Substitutions in a nanobody against DsrE

The target is the sulfur reduction protein DsrE from Actinomycetota, possibly a single domain of it.

Target sequence: MKFLYLATSGTSDATKASIPFHFAVNGSVEVGHVTEIVLAGDAAEVILGDNATTMEGLGIPPMRELIEKVKEHSVAVFV

Starting nanobody: QVQLVESGGGSAQPGGSLRLSCAVSGSLYGLDRLGWFRQAPGKQRELVARIKADDGKLNYADSVKGRFTISRDNGWNTVYLQSNSLKPEDSAVYYCNVYFDDKPLLQFEAYWGQGTQVTVSS

This is the structural model for those sequences.
């Protein structure tokens, strides 16, 4: 099964920004679904510069860990 | 645009070896990492082995550590998977994969080969 996650929040809300990445790599990828992420609006900020390095949502793994899993499992990310 | 051509799959006895190859052509600008995934019938696709382009760091699935070795040529035009001590549970379609981090275009791109079947007798 293939899942497409829509991310819409950027650096102003680390928890909301992290949720689609968290579900993609710690939900869908872990159960074997083909998974992709689309960044819309402010969400494009997540992969710019160093934004992912310091971003950490409440009760969610740090974005740097989520992005590393995205890359490690070859999850496509689009704008 | 990138093209991947896999070879080296086939049948093996338990304890045997196969060497998988993946020829990579096209632009490697933005190459982040490359490697091998596999998918057995009715199972999830799983990472087998990866090489990071920036520092050469290797990552292996726990199920293949000590038995499989990933490598590449100096130009990143060929990726290999030396699969030793094969077990029936290693039977799967093996996919070569390259991954790009193209931050100026705000995208991470994945390219996949057609897959090559590895079958280990039970």
């Amino acid at each position: 099964m293939k899942f497409l996650y829509l991310a819409t929040s950027g650096t102003s809300d680390a928890t909301k920004a992290s949720i689609p990445f968290h579900f993609a790599v710690n939900g869908s990828v872990e159960v074997g679904h083909v998974t992709e992420i689309v960044l819309a609006g402010d969400a494009a900020e997540v992969i710019l510069g160093d934004n992912a390095t310091t971003m950490e949502g409440l009760g969610i793994p740090p974005m740097r860990e989520l992005i590393e899993k995205v890359k490690e499992h070859s999850v496509a990310v689009f704008v | 645009q990138v093209q991947l051509v896999e070879s080296g799959g086939g049948s093996a006895q338990p304890g045997g070896s196969l060497r998988l190859s993946c020829a990579v052509s096209g632009s490697l600008y933005g190459l982040d990492r490359l490697g091998w995934f596999r998918q057995a019938p009715g199972k999830q696709r799983e990472l087998v082995a990866r090489i990071k382009a920036d520092d050469g760091k290797l990552n292996y699935a726990d199920s293949v550590k000590g038995r499989f070795t990933i490598s590449r040529d100096n130009g990143w035009n060929t990726v290999y998977l030396q699969s030793n001590s094969l077990k029936p549970e290693d039977s799967a379609v093996y996919y070569c994969n390259v991954y790009f981090d193209d931050k100026p275009l705000l995208q991470f791109e994945a390219y996949w080969g057609q897959g090559t079947q590895v079958t280990v007798s039970s």

The site centers on a helix bearing the target's Glu68, Lys71 and Glu72, followed by a stretch from Ser74 to Val79, with Ile47 and Leu48 nearby. Both chains are numbered sequentially, without an antibody scheme. All structures and binding effects here are computed, not measured.

Each design modifies the baseline, the best sequence so far. Substituted residues belong to the nanobody, and the residues they contact belong to the target.

Design 1. Phe108Leu changes a CDR3 residue that lies against Ile47, Ile67, Val70, Lys71 and Val77 and forms a backbone hydrogen bond with Val77. By the model, binding is about as likely as before, and the baseline stays. Leucine keeps only the side-chain contacts with Ile67 and Val77, and the pose shifts. New interactions elsewhere, including a salt bridge from the nanobody's Arg50 to Glu72, may offset the losses.

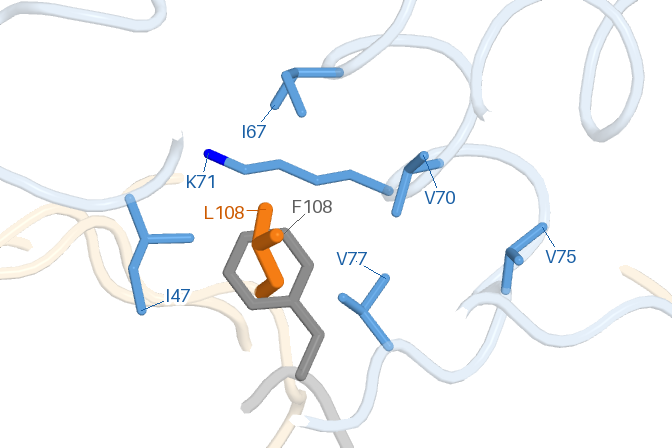
Phe108Leu beside Ile47, Ile67 and Val77, with the old side chain gray, the new one orange and target residues blue. Only one of the repeated predictions is pictured each time, with dashes for its possible hydrogen bonds; some don't hold up in repeat predictions, and the text doesn't count them.

Design 2. Tyr99Ser removes a CDR3 ring that rests against Lys71, Ser74 and Val75 and hydrogen-bonds to the Val75 backbone. The model finds this variant far less likely to bind and cannot place it reliably. Serine is probably too small to fill the ring's space.

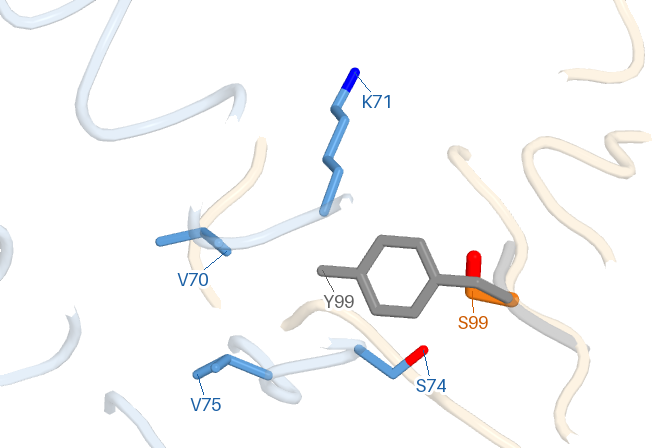
Tyr99Ser, overlaid on the baseline pose, near Lys71, Ser74 and Val75.

Design 3. Leu106Gly removes a CDR3 side chain that meets Ile47, Leu48 and Val79. Binding becomes more likely, by the model, and this is the new baseline. Glycine only grazes those residues and Leu39, but the neighboring Gln107 now contacts Phe78 and hydrogen-bonds to the Val79 backbone. The nanobody's Gln44 loses its hydrogen bond to Gly32. Less bulk or greater backbone freedom may let the loop settle better.

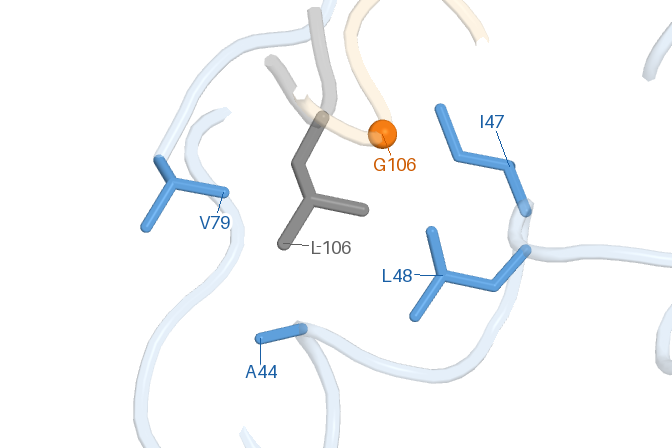
Leu106Gly near Ile47, Leu48 and Val79.

Design 4. Arg33Gly, Tyr99Phe and Asp101Leu come together. Arg33 in CDR1 forms salt bridges with Glu68 and Glu72, Tyr99 hydrogen-bonds to Val75, and Asp101 in CDR3 pairs with Lys71. The result is far less likely to bind, by the model, and has no dependable pose. Losing the charge pairs with the helix is a plausible cause, though no substitution is isolated.

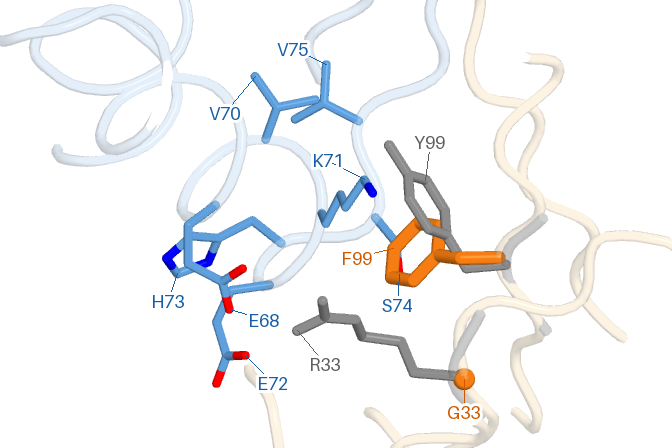
Tyr99Phe and Arg33Gly, overlaid on the baseline pose, near Glu68, Lys71, Glu72 and Val75.

Design 5. Asn97Ile replaces a CDR3 hydrogen-bond partner of Ser74, while Phe108Tyr adds a hydroxyl to the ring beside Ile67 and Val77. The modelled chance of binding falls sharply, and the placement is uncertain. Isoleucine cannot hydrogen-bond through its side chain, and tyrosine brings polarity to a greasy patch, so either could be responsible.

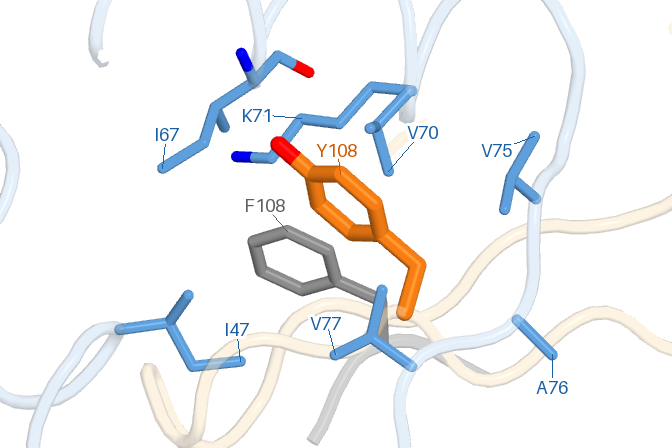
Phe108Tyr, overlaid on the baseline pose, among Ile47, Ile67, Val70 and Val77.

Design 6. Arg50Lys, Tyr99Trp and Leu105Tyr are combined. Arg50 in CDR2 hydrogen-bonds to Ser74 and the backbones of Lys71 and Glu72, Tyr99 lies against Val75, and Leu105 in CDR3 brushes Val79. According to the model, binding is far less likely, with no convincing arrangement of the complex. Tryptophan may crowd the site, or lysine may fail to reproduce arginine's hydrogen bonds.

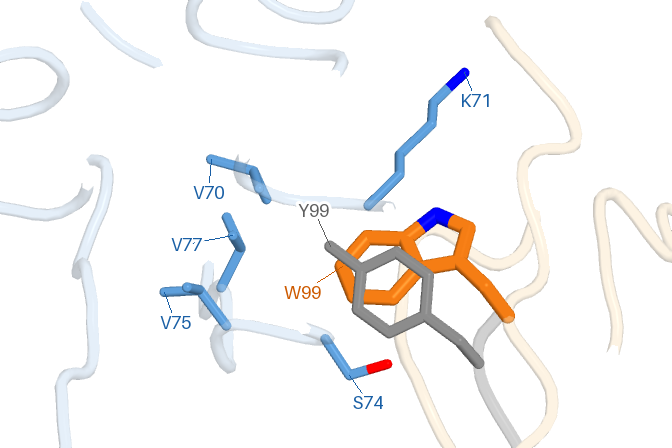
Tyr99Trp near Val70, Lys71, Ser74 and Val75.

Design 7. Tyr99Phe, Phe100Ile and Gln107Ser all fall in CDR3. Tyr99 bonds to the Val75 backbone, Phe100 has no lasting contact, and Gln107 engages Phe78 and Val79. The model judges this design more likely to bind, and it becomes the baseline. Phe99 gives up the hydrogen bond but adds Val70 to the ring's contacts. Ile100 stays off the target, Ser107 only skims it, and the nanobody's Arg50 loses its hydrogen bonds. A better nonpolar fit at 99 is possible, but the credit belongs to the set. Phe99 is evidently tolerated, which points to the lost charges in design 4.

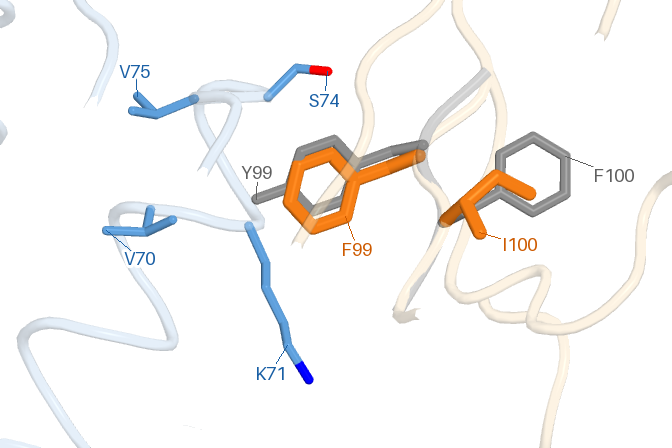
Tyr99Phe and Phe100Ile, with Val70, Lys71, Ser74 and Val75.

Design 8. Asn97Val replaces the amide that bonds to Ser74, and Phe108Ile replaces the ring spanning Ile47, Ile67 and Val77. This pair is far less likely to bind, by the model, and yields no trustworthy pose. Leucine was tolerated at 108, so the missing amide is suspect, although isoleucine's branching close to the backbone could also matter.

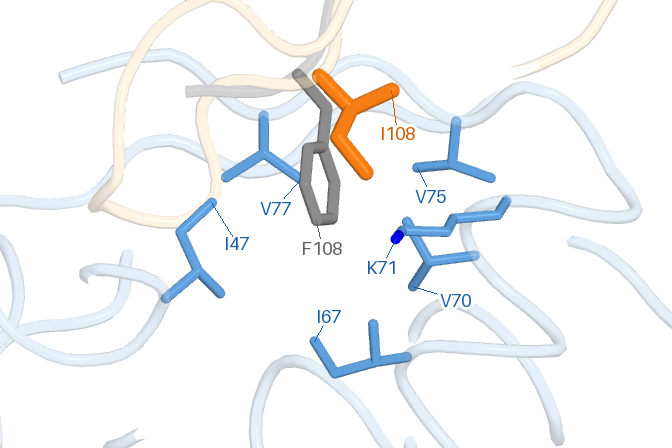
Phe108Ile, overlaid on the baseline pose, among Ile47, Ile67, Val70 and Val77.

Design 9. Phe108Tyr alone alters the ring beside Ile47, Ile67, Val70, Lys71 and Val77. The modelled likelihood of binding is essentially unchanged, so Phe108 stays. Tyrosine preserves these contacts and the backbone bond to Val77, though the nanobody's Phe99 loses touch with Val75. The hydroxyl seems to fit, which implicates Asn97Ile in design 5, albeit on a different baseline.

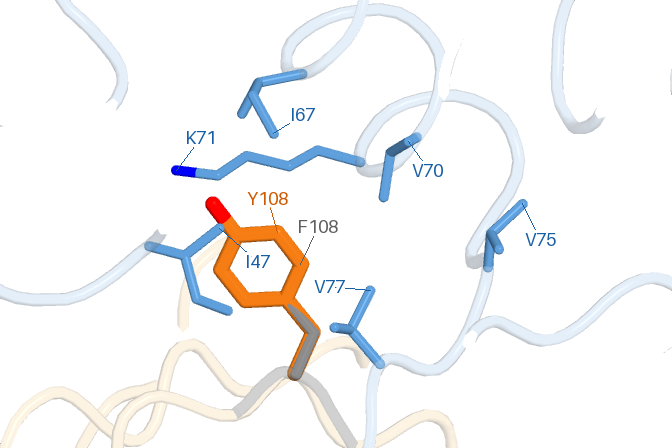
Phe108Tyr among Ile47, Ile67, Val70, Lys71 and Val77.

Design 10. Asn97Ala removes the side chain bonded to Ser74, and Gly106Arg fills a position lying lightly against Leu39, Ile47, Leu48 and Val79. Binding is far less likely in the model, which settles on no clear pose. A large, charged side chain probably suits this nonpolar patch poorly, and the bond to Ser74 is again unavailable.

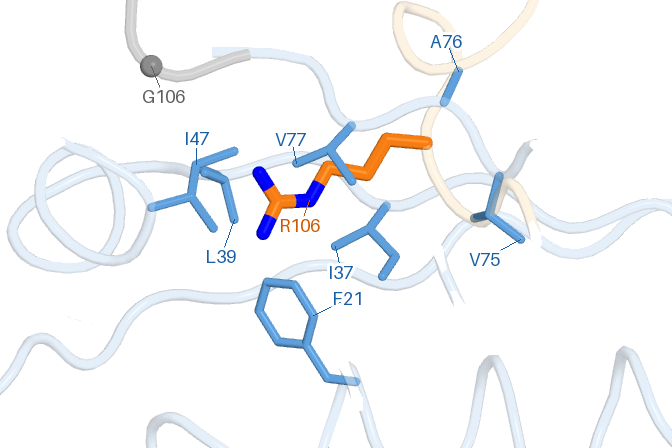
Gly106Arg, overlaid on the baseline pose, near Leu39, Ile47 and Val77.

Design 11. Asp32Lys reverses a CDR1 charge paired with Lys71, while Leu105Pro and Gly106Pro change residues that brush Leu48 and Val79. By the model, the variant is much less likely to bind, and its position is unresolved. Lysine could repel Lys71, and consecutive prolines could force CDR3 out of shape.

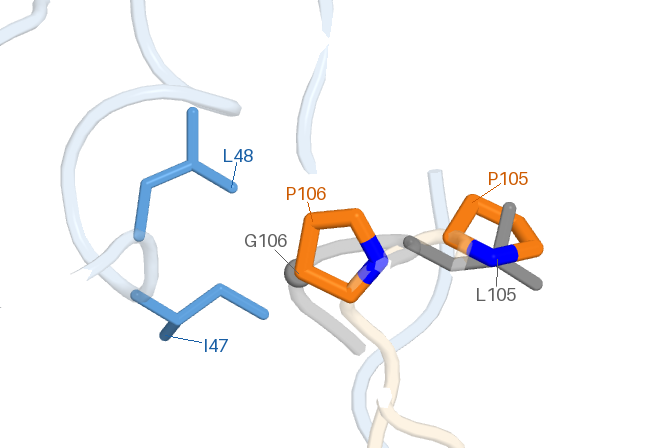
Gly106Pro and Leu105Pro near Ile47 and Leu48.

Design 12. Arg50Ile, Phe99Tyr and Lys103Ala are combined. On this baseline Arg50 grazes Glu68, Phe99 contacts Val70, Lys71, Ser74 and Val75, and Lys103 in CDR3 grazes Leu48. The model rates binding as less likely, so none is kept. Ile50 has no stable contact, and Ala103 still brushes Leu48. Tyr99 regains its hydrogen bond but loses Val70. That trade may hurt, as may removing positive charge near the acidic helix.

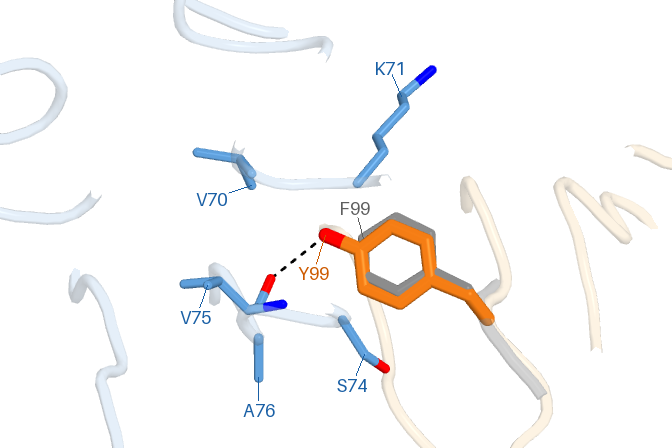
Phe99Tyr near Val70, Lys71, Ser74 and Val75.

Design 13. Asn59Leu in CDR2 and Glu109Lys in CDR3 change residues with no persistent target contact on this baseline. Together they make binding more likely, by the model, and both are carried forward. Leu59 just reaches Glu72, while Lys109 makes no steady contact. The contacts do not explain the gain, although added positive charge might complement the target's glutamates.

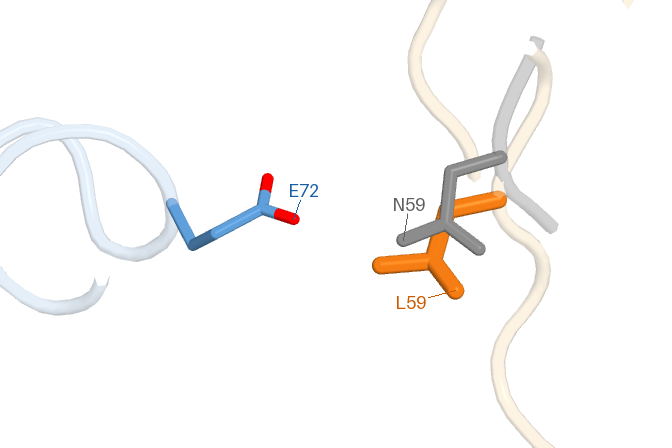
Asn59Leu beside Glu72.

Design 14. Ser107Pro changes a residue in faint contact with Ile47, Val77 and Val79. This design is less likely to bind, by the model, and serine stays. Proline gains contact with Phe78, and the nanobody's Arg33 no longer sits close to the like-charged Lys71. Both look helpful, so the cost may lie in constraining the backbone next to Phe108.

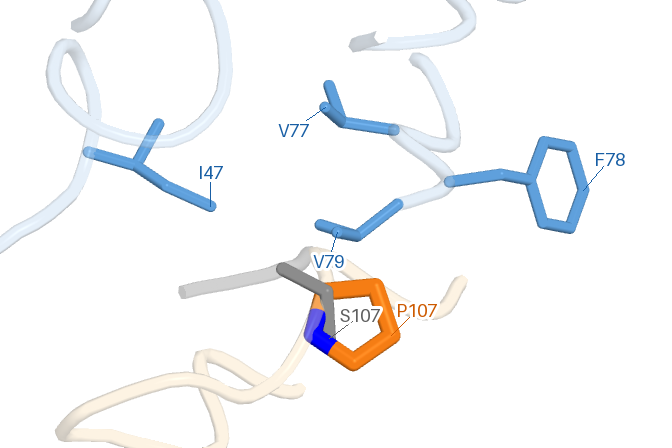
Ser107Pro near Ile47, Val77, Phe78 and Val79.

Design 15. Pro104Ile replaces a CDR3 residue that only brushes Leu48. The model sees binding as about equally likely, and the baseline is retained. Isoleucine makes the same glancing contact, suggesting that this position is peripheral.

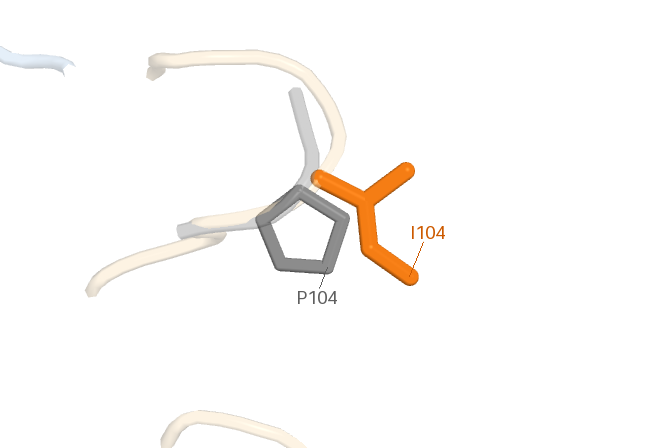
Pro104Ile, with no target residue close enough to be drawn.

Design 16. Arg33Lys, Phe99Thr and Phe108Tyr alter the salt-bridge partner of Glu68 and Glu72, the ring against Val75, and the ring against Val77, respectively. The modelled likelihood of binding drops steeply, leaving no reliable pose. Tyr108 was tolerated alone, so the likelier causes are the small threonine, echoing serine in design 2, and lysine's poorer ability to bridge both glutamates.

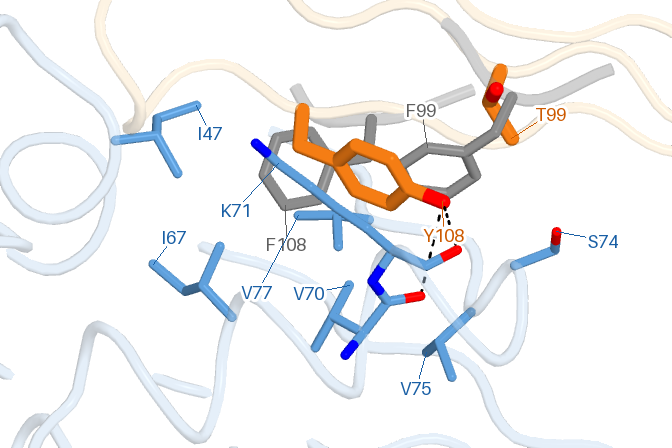
Phe108Tyr and Phe99Thr near Ile67, Val70, Lys71, Val75 and Val77.

The best overall is design 13, carrying Asn59Leu, Tyr99Phe, Phe100Ile, Leu106Gly, Gln107Ser and Glu109Lys. By the model, it is far more likely to bind than the starting nanobody, and its interface is confidently predicted.

Final nanobody: QVQLVESGGGSAQPGGSLRLSCAVSGSLYGLDRLGWFRQAPGKQRELVARIKADDGKLLYADSVKGRFTISRDNGWNTVYLQSNSLKPEDSAVYYCNVFIDDKPLGSFKAYWGQGTQVTVSS

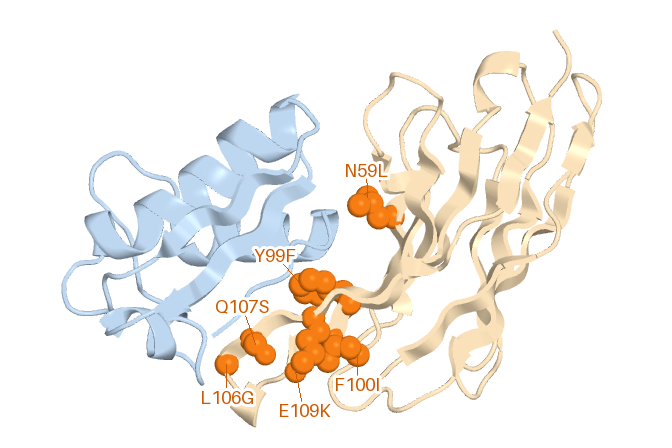
The final complex, with the target pale blue, the nanobody pale orange and side chains that differ from the start as orange spheres.

Against this target, the predictions favor charges that complement the helix: the nanobody's Asp32 and Asp101 facing Lys71, Arg33 facing Glu68 and Glu72, and Arg50 facing Glu72. They favor a phenylalanine-sized ring at 99 against Lys71, Ser74 and Val75, and a large, mostly nonpolar side chain at 108 beside Ile67 and Val77, where Phe, Tyr and Leu fare similarly. The target's Ser74 is met by a hydrogen bond from Asn97 and contacts from Phe37, Ala110 and Trp112. At 106, glycine is preferred to leucine.

The predictions disfavor small residues at 99 and proline at 107. They also caution against replacing Asn97 with a nonpolar residue, disturbing the charge pairs, or putting arginine or proline at 106, although those substitutions appear only in combinations.